Editing a nanobody against a Bacillaceae 4'-phosphopantetheinyl transferase

The surface in question was a patch of helices, strands and loops on a 4'-phosphopantetheinyl transferase family protein from Bacillaceae, and the binder modelled over it was a 122-residue nanobody. All structures and binding effects here came from computation, and none was measured.

The target sequence: MIYGTGIDIVQHSSVEKMLKKGTFQPFIRKWFSEYELHLIKMASSQIKQFSVLFSIKEAFIKASNGIAKLKDTRKITILKYHDSYEIVGFYKEFLNDKTYSIDISQNDLYTISSICIFYREGSSYD

The starting nanobody: QVQLQESGGGSVQAGGSLTLSCAASGYIIKNAVIGWFRQAPGKENEGVAAILLSYGATTYADSVKGRFTISRDNAKDTVYLRMNSLKPEDTAIYYCASTQYDEEEDEILDYWGQGTQVTVSS

Modelled complex:
């Protein structure tokens, strides 16, 4: 039934500090796809949008049971819809026989994302 | 090597509409992002809208949500920005840009068009 779970919390002040560093730009390109970089740049709060995307990626890595690695964070592409997010890109085949939920909680200080990954109903093997 | 050419700029009265086109030539990676940016006189460059070509996912700046629509022609390497309910503060040079990730070279490539002027009079 459950394949894996993950949770991650991001403190907004830590993100603010990273965004102010002069060498930050090359490093954030290693974490985010180009679409995600545009999402962050265009957001009304870059800190909050960064925190959402980053915490989703970290939660996914934890929920993936070793399939996704920290070095591959950029390959975890998060699409934003009106009020939800979807994981696409490199890990689409891993998710093809699964379902998942993403839950996000956010205030002015923190963003928390949790992911639960399930075997798709009707999947015959474990 | 990618070349981007904007067209469709011009002058319009407030409340009017314009559609900008960005024609891309050269090699475009299927997972590329094409976006529109603008720069008004004396102001910083700001993002307006972007589209992820592989999935059609879009994003917009808050200042243009509900008024502007970015889309692509599935048969052509052309991206459009439909601008409705134009305001004088939308007056700017509009740039089309493509940001692509080359997985083989592990390199991020940025390409920019030359810009097209949009002027909105009150």
């Amino acid at each position: 039934m459950i394949y894996g779970t993950g949770i991650d919390i991001v403190q907004h002040s830590s993100v603010e500090k990273m965004l102010k560093k002069g060498t930050f730009q090359p490093f954030i390109r290693k974490w985010f796809s180009e679409y995600e970089l545009h999402l962050i740049k265009m957001a009304s709060s870059q800190i909050k949008q960064f925190s959402v995307l980053f915490s989703i990626k970290e939660a996914f890595i934890k929920a993936s049971n070793g399939i996704a690695k920290l070095k591959d964070t950029r390959k975890i592409t998060i699409l934003k819809y009106h009020d939800s997010y979807e994981i696409v890109g490199f890990y689409k085949e891993f998710l093809n026989d699964k379902t998942y939920s993403i839950d996000i909680s956010q205030n002015d200080l923190y963003t928390i994302s949790s992911i639960c990954i399930f075997y798709r109903e009707g999947s015959s093997y474990d | 090597q990618v070349q981007l050419q904007e067209s469709g700029g011009g002058s319009v009265q407030a409340g009017g509409s314009l559609t900008l086109s960005c024609a891309a030539s050269g090699y475009i990676i299927k997972n590329a992002v094409i976006g529109w940016f603008r720069q008004a006189p004396g102001k910083e460059n700001e993002g307006v809208a972007a589209i992820l070509l592989s999935y059609g996912a879009t994003t917009y700046a808050d200042s243009v949500k509900g008024r502007f629509t970015i889309s692509r022609d599935n048969a052509k390497d052309t991206v459009y920005l439909r601008m409705n309910s134009l305001k004088p503060e939308d007056t700017a040079i509009y740039y089309c840009a493509s940001t692509q990730y080359d997985e083989e070279e592990d390199e991020i490539l940025d390409y920019w068009g030359q810009g097209t002027q949009v002027t909105v009079s009150s």

Numbering runs sequentially along each chain and follows no antibody scheme. Each step was made on the working design, meaning the best one so far, and compared with it. The starting nanobody, which first held that role, could not be placed on the target with confidence.

The first step was Tyr101Trp in the binder's CDR3, and as a result predicted affinity decreased. Tryptophan has a larger ring system and lacks tyrosine's hydroxyl. Neither version had a reliable placement, so no contacts could explain the loss, and Tyr101 stayed.

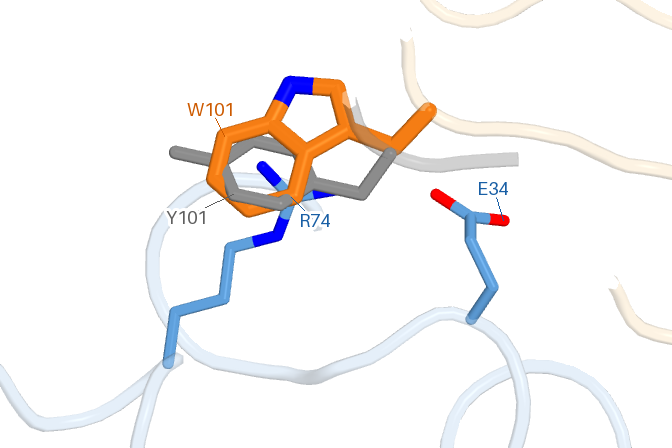
Tyr101Trp near target Glu34 and Arg74, with the old side chain gray, the new one orange and target residues blue. Here and below, any dashes link polar atoms that lie close in one sampled model; the discussion ignores those that don't recur across predictions.

Next came Leu52Val in CDR2, a variant predicted to bind less tightly than the working design. Valine is still hydrophobic, but it is shorter and branches closer to the backbone. With the pose uncertain before and after, it was unclear whether reach mattered. Leucine was kept.

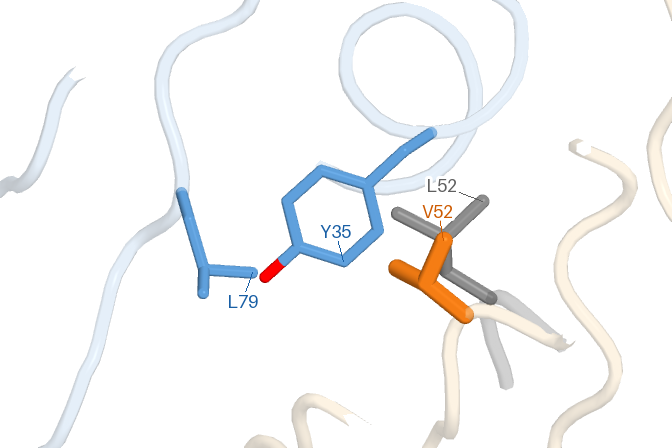
Leu52Val with target Tyr35 and Leu79.

Tyr55Phe, also in CDR2, made for a worse binder in the prediction. This edit removed only the hydroxyl and left the ring. A lost hydrogen bond would be a tempting explanation, but there was no dependable interface in which to find one, and the edit was dropped.

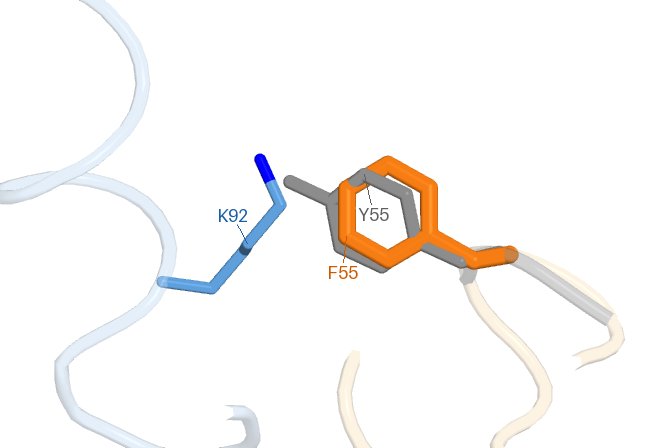
Tyr55Phe with target Lys92, the old binder laid onto the new pose.

The binder bearing Asp110Asn in CDR3 was expected to stick less well than the working design. The swap removed a negative charge while keeping nearly the same shape. The nanobody still had no settled position, leaving the cause unknown, and aspartate remained.

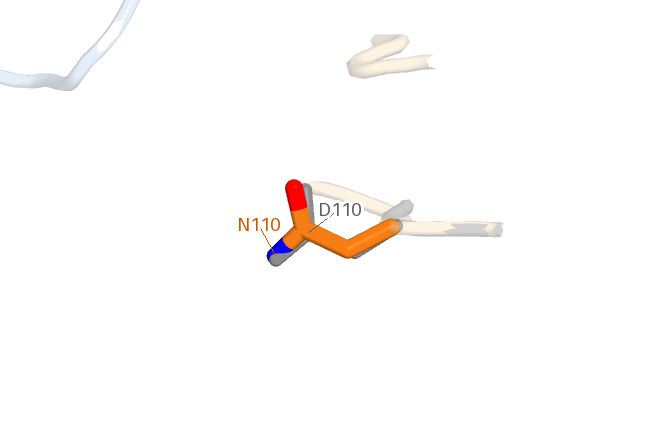
Asp110Asn, the old binder laid onto the new pose, with no target residue close enough to draw.

With Tyr55Thr in CDR2, computed affinity fell. Threonine offers a hydroxyl, but on a short side chain with no aromatic surface. It brought no trustworthy pose and was not carried forward.

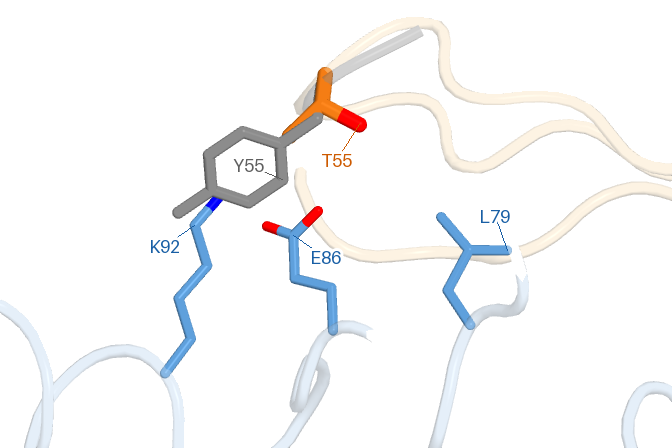
Tyr55Thr with target Leu79, Glu86 and Lys92, the old binder laid onto the new pose.

The Leu52Tyr variant was modelled as binding less tightly than the working design. This CDR2 position had now lost ground with both a smaller and a larger residue, though without credible contacts that was only a hint that leucine's size suited it. Leu52 stayed.

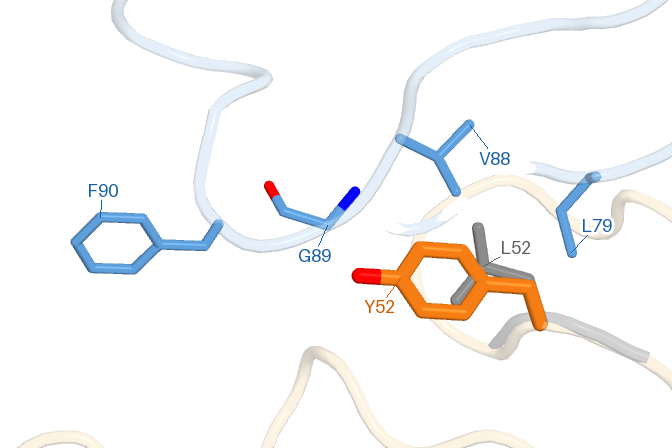
Leu52Tyr with target Leu79, Val88, Gly89 and Phe90, the old binder laid onto the new pose.

Ala57Tyr in CDR2 made for a worse predicted binder. Replacing a methyl group with a phenol ring adds packing surface, but also demands room. The placement was too doubtful to say what the ring met, and alanine was retained.

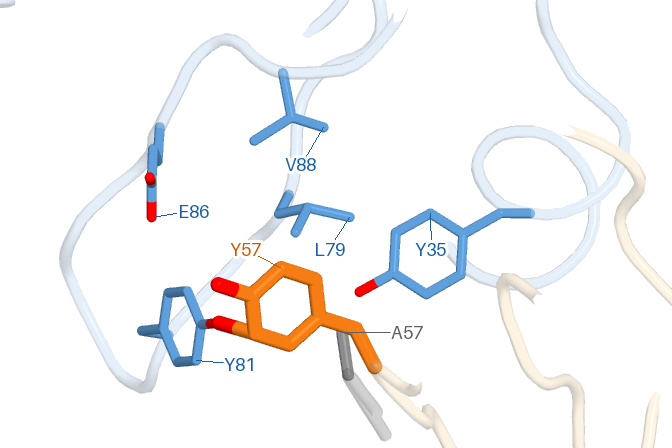
Ala57Tyr with target Tyr35, Leu79, Tyr81, Glu86 and Val88.

The binder carrying Tyr55Arg was predicted to hold the target less well than the working design. Arginine put a long, flexible, positive side chain into CDR2, yet no convincing binding mode emerged, and it was set aside.

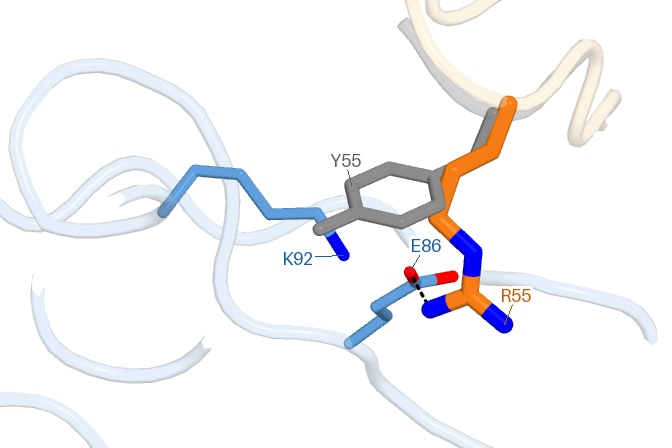
Tyr55Arg with target Glu86 and Lys92, the old binder laid onto the new pose.

As a result of Tyr55Asp, predicted affinity decreased. A short acid thus joined a base, a small alcohol and a bare ring in failing to improve on tyrosine. Perhaps ring and hydroxyl were useful together, but none of these models was firm enough to show it. Tyr55 was kept.

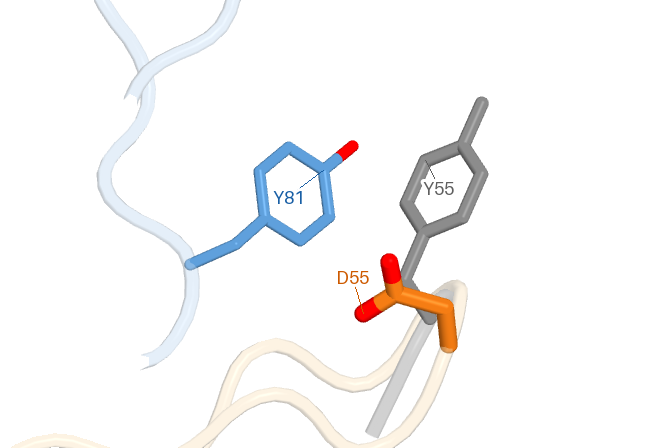
Tyr55Asp with target Tyr81, the old binder laid onto the new pose.

The Ala50Leu variant, edited in CDR2, was computed to bind less tightly than the working design. The extra hydrophobic bulk did not settle the nanobody on the target, so contacts again offered no explanation. The starting sequence remained the working design.

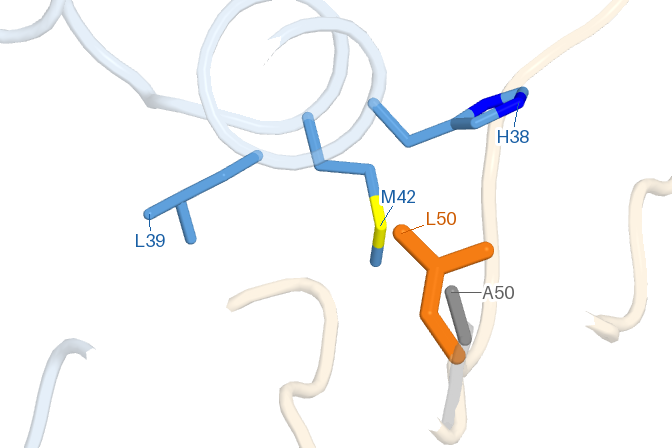
Ala50Leu with target His38, Leu39 and Met42.

Thr99Lys in CDR3 made for a better predicted binder. Where the threonine version had no reliable placement, this one docked confidently, with Lys99 resting against the target's helical His38. Lysine's long hydrocarbon stem can lie along a ring, which plausibly supplied packing beyond threonine's reach. Its positive charge sat near the target's Lys41, so the gain came despite a possible repulsion. Lys99 entered the working design.

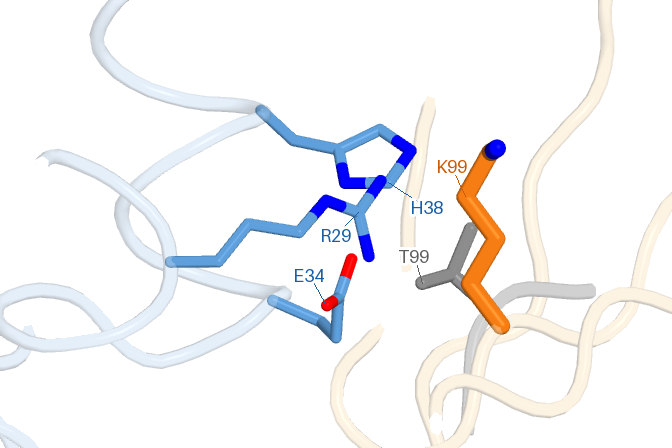
Thr99Lys with target Arg29, Glu34 and His38.

The binder bearing Ala50Ile was expected to stick better than the working design. Ala50 had touched only the target's His38, whereas Ile50 reached Tyr35, His38 and Met42, which lie on successive turns of one helix. Elsewhere, the binder's framework Asp62 gained contact with target Ser44, and binder Val33 lost contact with His38.

A branched hydrophobic side chain probably filled the space against that helical face better than a methyl group. Leucine had not helped here, but it was tried before Lys99 was present, so either its shape or its background could account for the difference. Ile50 was carried forward.

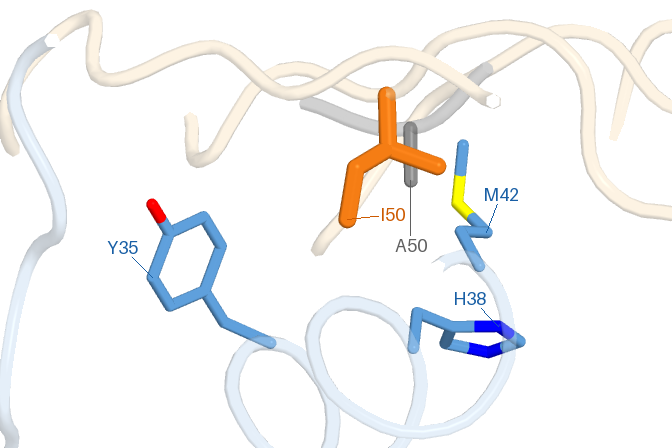
Ala50Ile with target Tyr35, His38 and Met42.

The next step combined Val33Trp in CDR1 with Thr58Tyr in CDR2, and predicted affinity dropped sharply. Val33 had lain against the target's Glu34 and Tyr35, while Thr58 had only grazed Tyr35 and Lys80. With both large aromatics in place, the model no longer found a dependable pose. Crowding around Tyr35 was a reasonable suspicion, but neither edit was tried alone, so the blame could not be divided. Both were discarded.

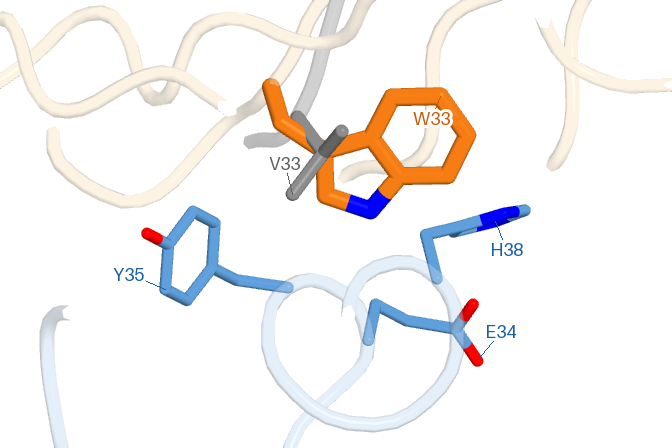
Val33Trp with target Glu34, Tyr35 and His38, the variant laid onto the earlier design's pose.

The Ala57Ile variant was predicted to bind less tightly than the working design. Ala57 had packed against the target's Tyr35 and Leu79, and isoleucine kept both and added Tyr81. However, binder Thr59 lost its contact with target Met42, and binder Asp62 lost Ser44. The larger side chain may have shifted the nanobody enough to cost more elsewhere than it gained locally. The edit was not adopted on its own.

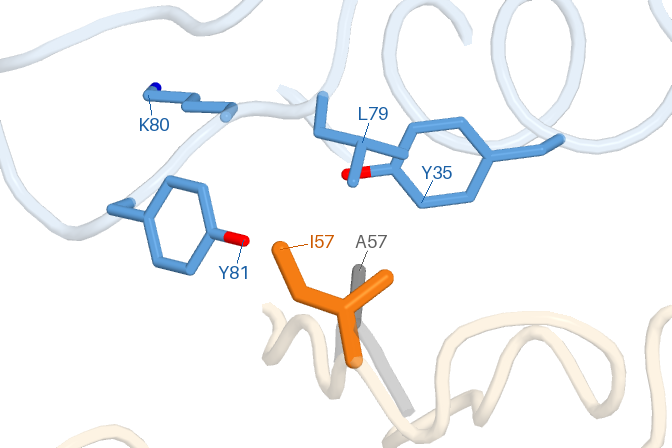
Ala57Ile with target Tyr35, Leu79, Lys80 and Tyr81.

Ala57Ile together with Thr59Asn, both in CDR2, made for a far better predicted binder. Ile57 again extended alanine's contacts with target Tyr35 and Leu79 to include Tyr81. Thr59 had packed against the target's Leu39 and Met42. Asn59 kept Leu39, gave up Met42, packed against Tyr35, and formed hydrogen bonds to Tyr35 and the backbone of Lys80.

Asparagine's amide can both donate and accept hydrogen bonds, and here it appeared to bridge the target's helix and strand. Since Ile57 alone had been a loss, Asn59 made the difference in that background. It was never tried with Ala57, so whether it needed the isoleucine remained open. Both edits joined the working design.

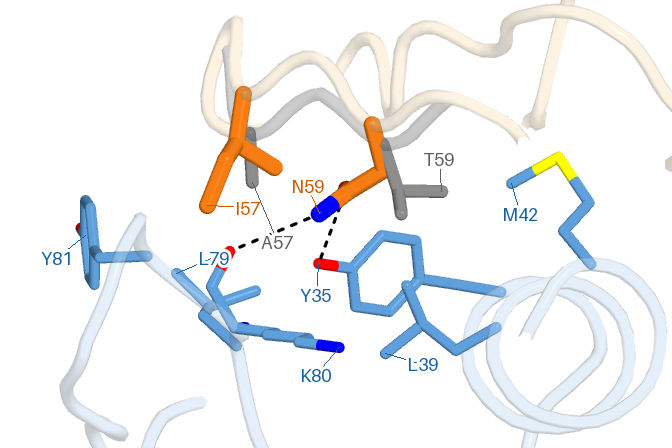
Ala57Ile and Thr59Asn with target Tyr35, Leu39, Met42, Leu79, Lys80 and Tyr81.

The binder bearing Ile50Ala and Lys99Thr, both returns to starting residues, was expected to stick far less well than the working design. Ile50 had been packing against the target's Tyr35 and Met42, and Lys99 against His38. With both shortened, the placement became unreliable, suggesting that Ile57 and Asn59 could not hold the interface without this grip on the helix. The step did not separate the two reversions, although each original edit had helped when introduced. Ile50 and Lys99 stayed.

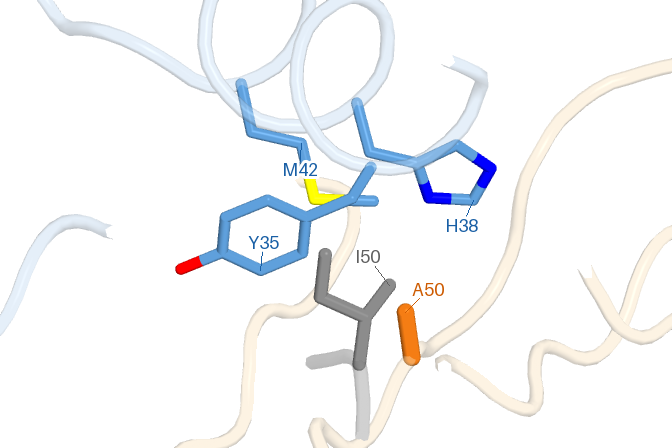
Ile50Ala with target Tyr35, His38 and Met42.

The best design overall therefore carried Ala50Ile, Ala57Ile, Thr59Asn and Thr99Lys. It had a confidently modelled interface and was predicted to bind far better than the start.

The final nanobody: QVQLQESGGGSVQAGGSLTLSCAASGYIIKNAVIGWFRQAPGKENEGVAIILLSYGITNYADSVKGRFTISRDNAKDTVYLRMNSLKPEDTAIYYCASKQYDEEEDEILDYWGQGTQVTVSS

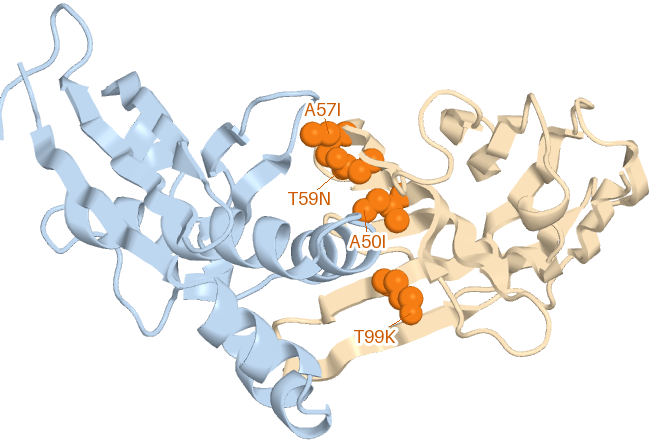
The whole final complex, target pale blue and binder pale orange, with side chains that differ from the start as orange spheres.

For this target, the predictions favored close packing on the helical face bearing Tyr35, His38, Leu39 and Met42. Tyr35 was the hub, met by the binder's Val33, Ile50, Leu52, Ile57 and Asn59, while His38 was covered by framework Phe37 and by Lys99. The preferred side chains were a branched hydrophobic one at binder position 50, a long one at 99, and an amide at 59 that could hydrogen bond to both Tyr35 and the Lys80 backbone, accompanied by isoleucine at 57.

Around that core, the model placed binder Tyr55 against target Leu79 and Val88, with a hydrogen bond to the Gly89 backbone. Binder Tyr101 packed on and hydrogen bonded to Arg74, Asp62 did the same with Ser44, and Ile108 lay against Arg29 and Glu34. Binder Lys65 sat near the like charge of target Lys80, a possible weakness that went untested.

The predictions argued against large aromatics at binder positions 33 and 58 together, isoleucine at 57 while 59 was still threonine, and shortening 50 and 99 together. They also favored leaving Leu52, Tyr55, Tyr101 and Asp110 alone, though that evidence was weaker because those edits were made before the nanobody had a reliable pose.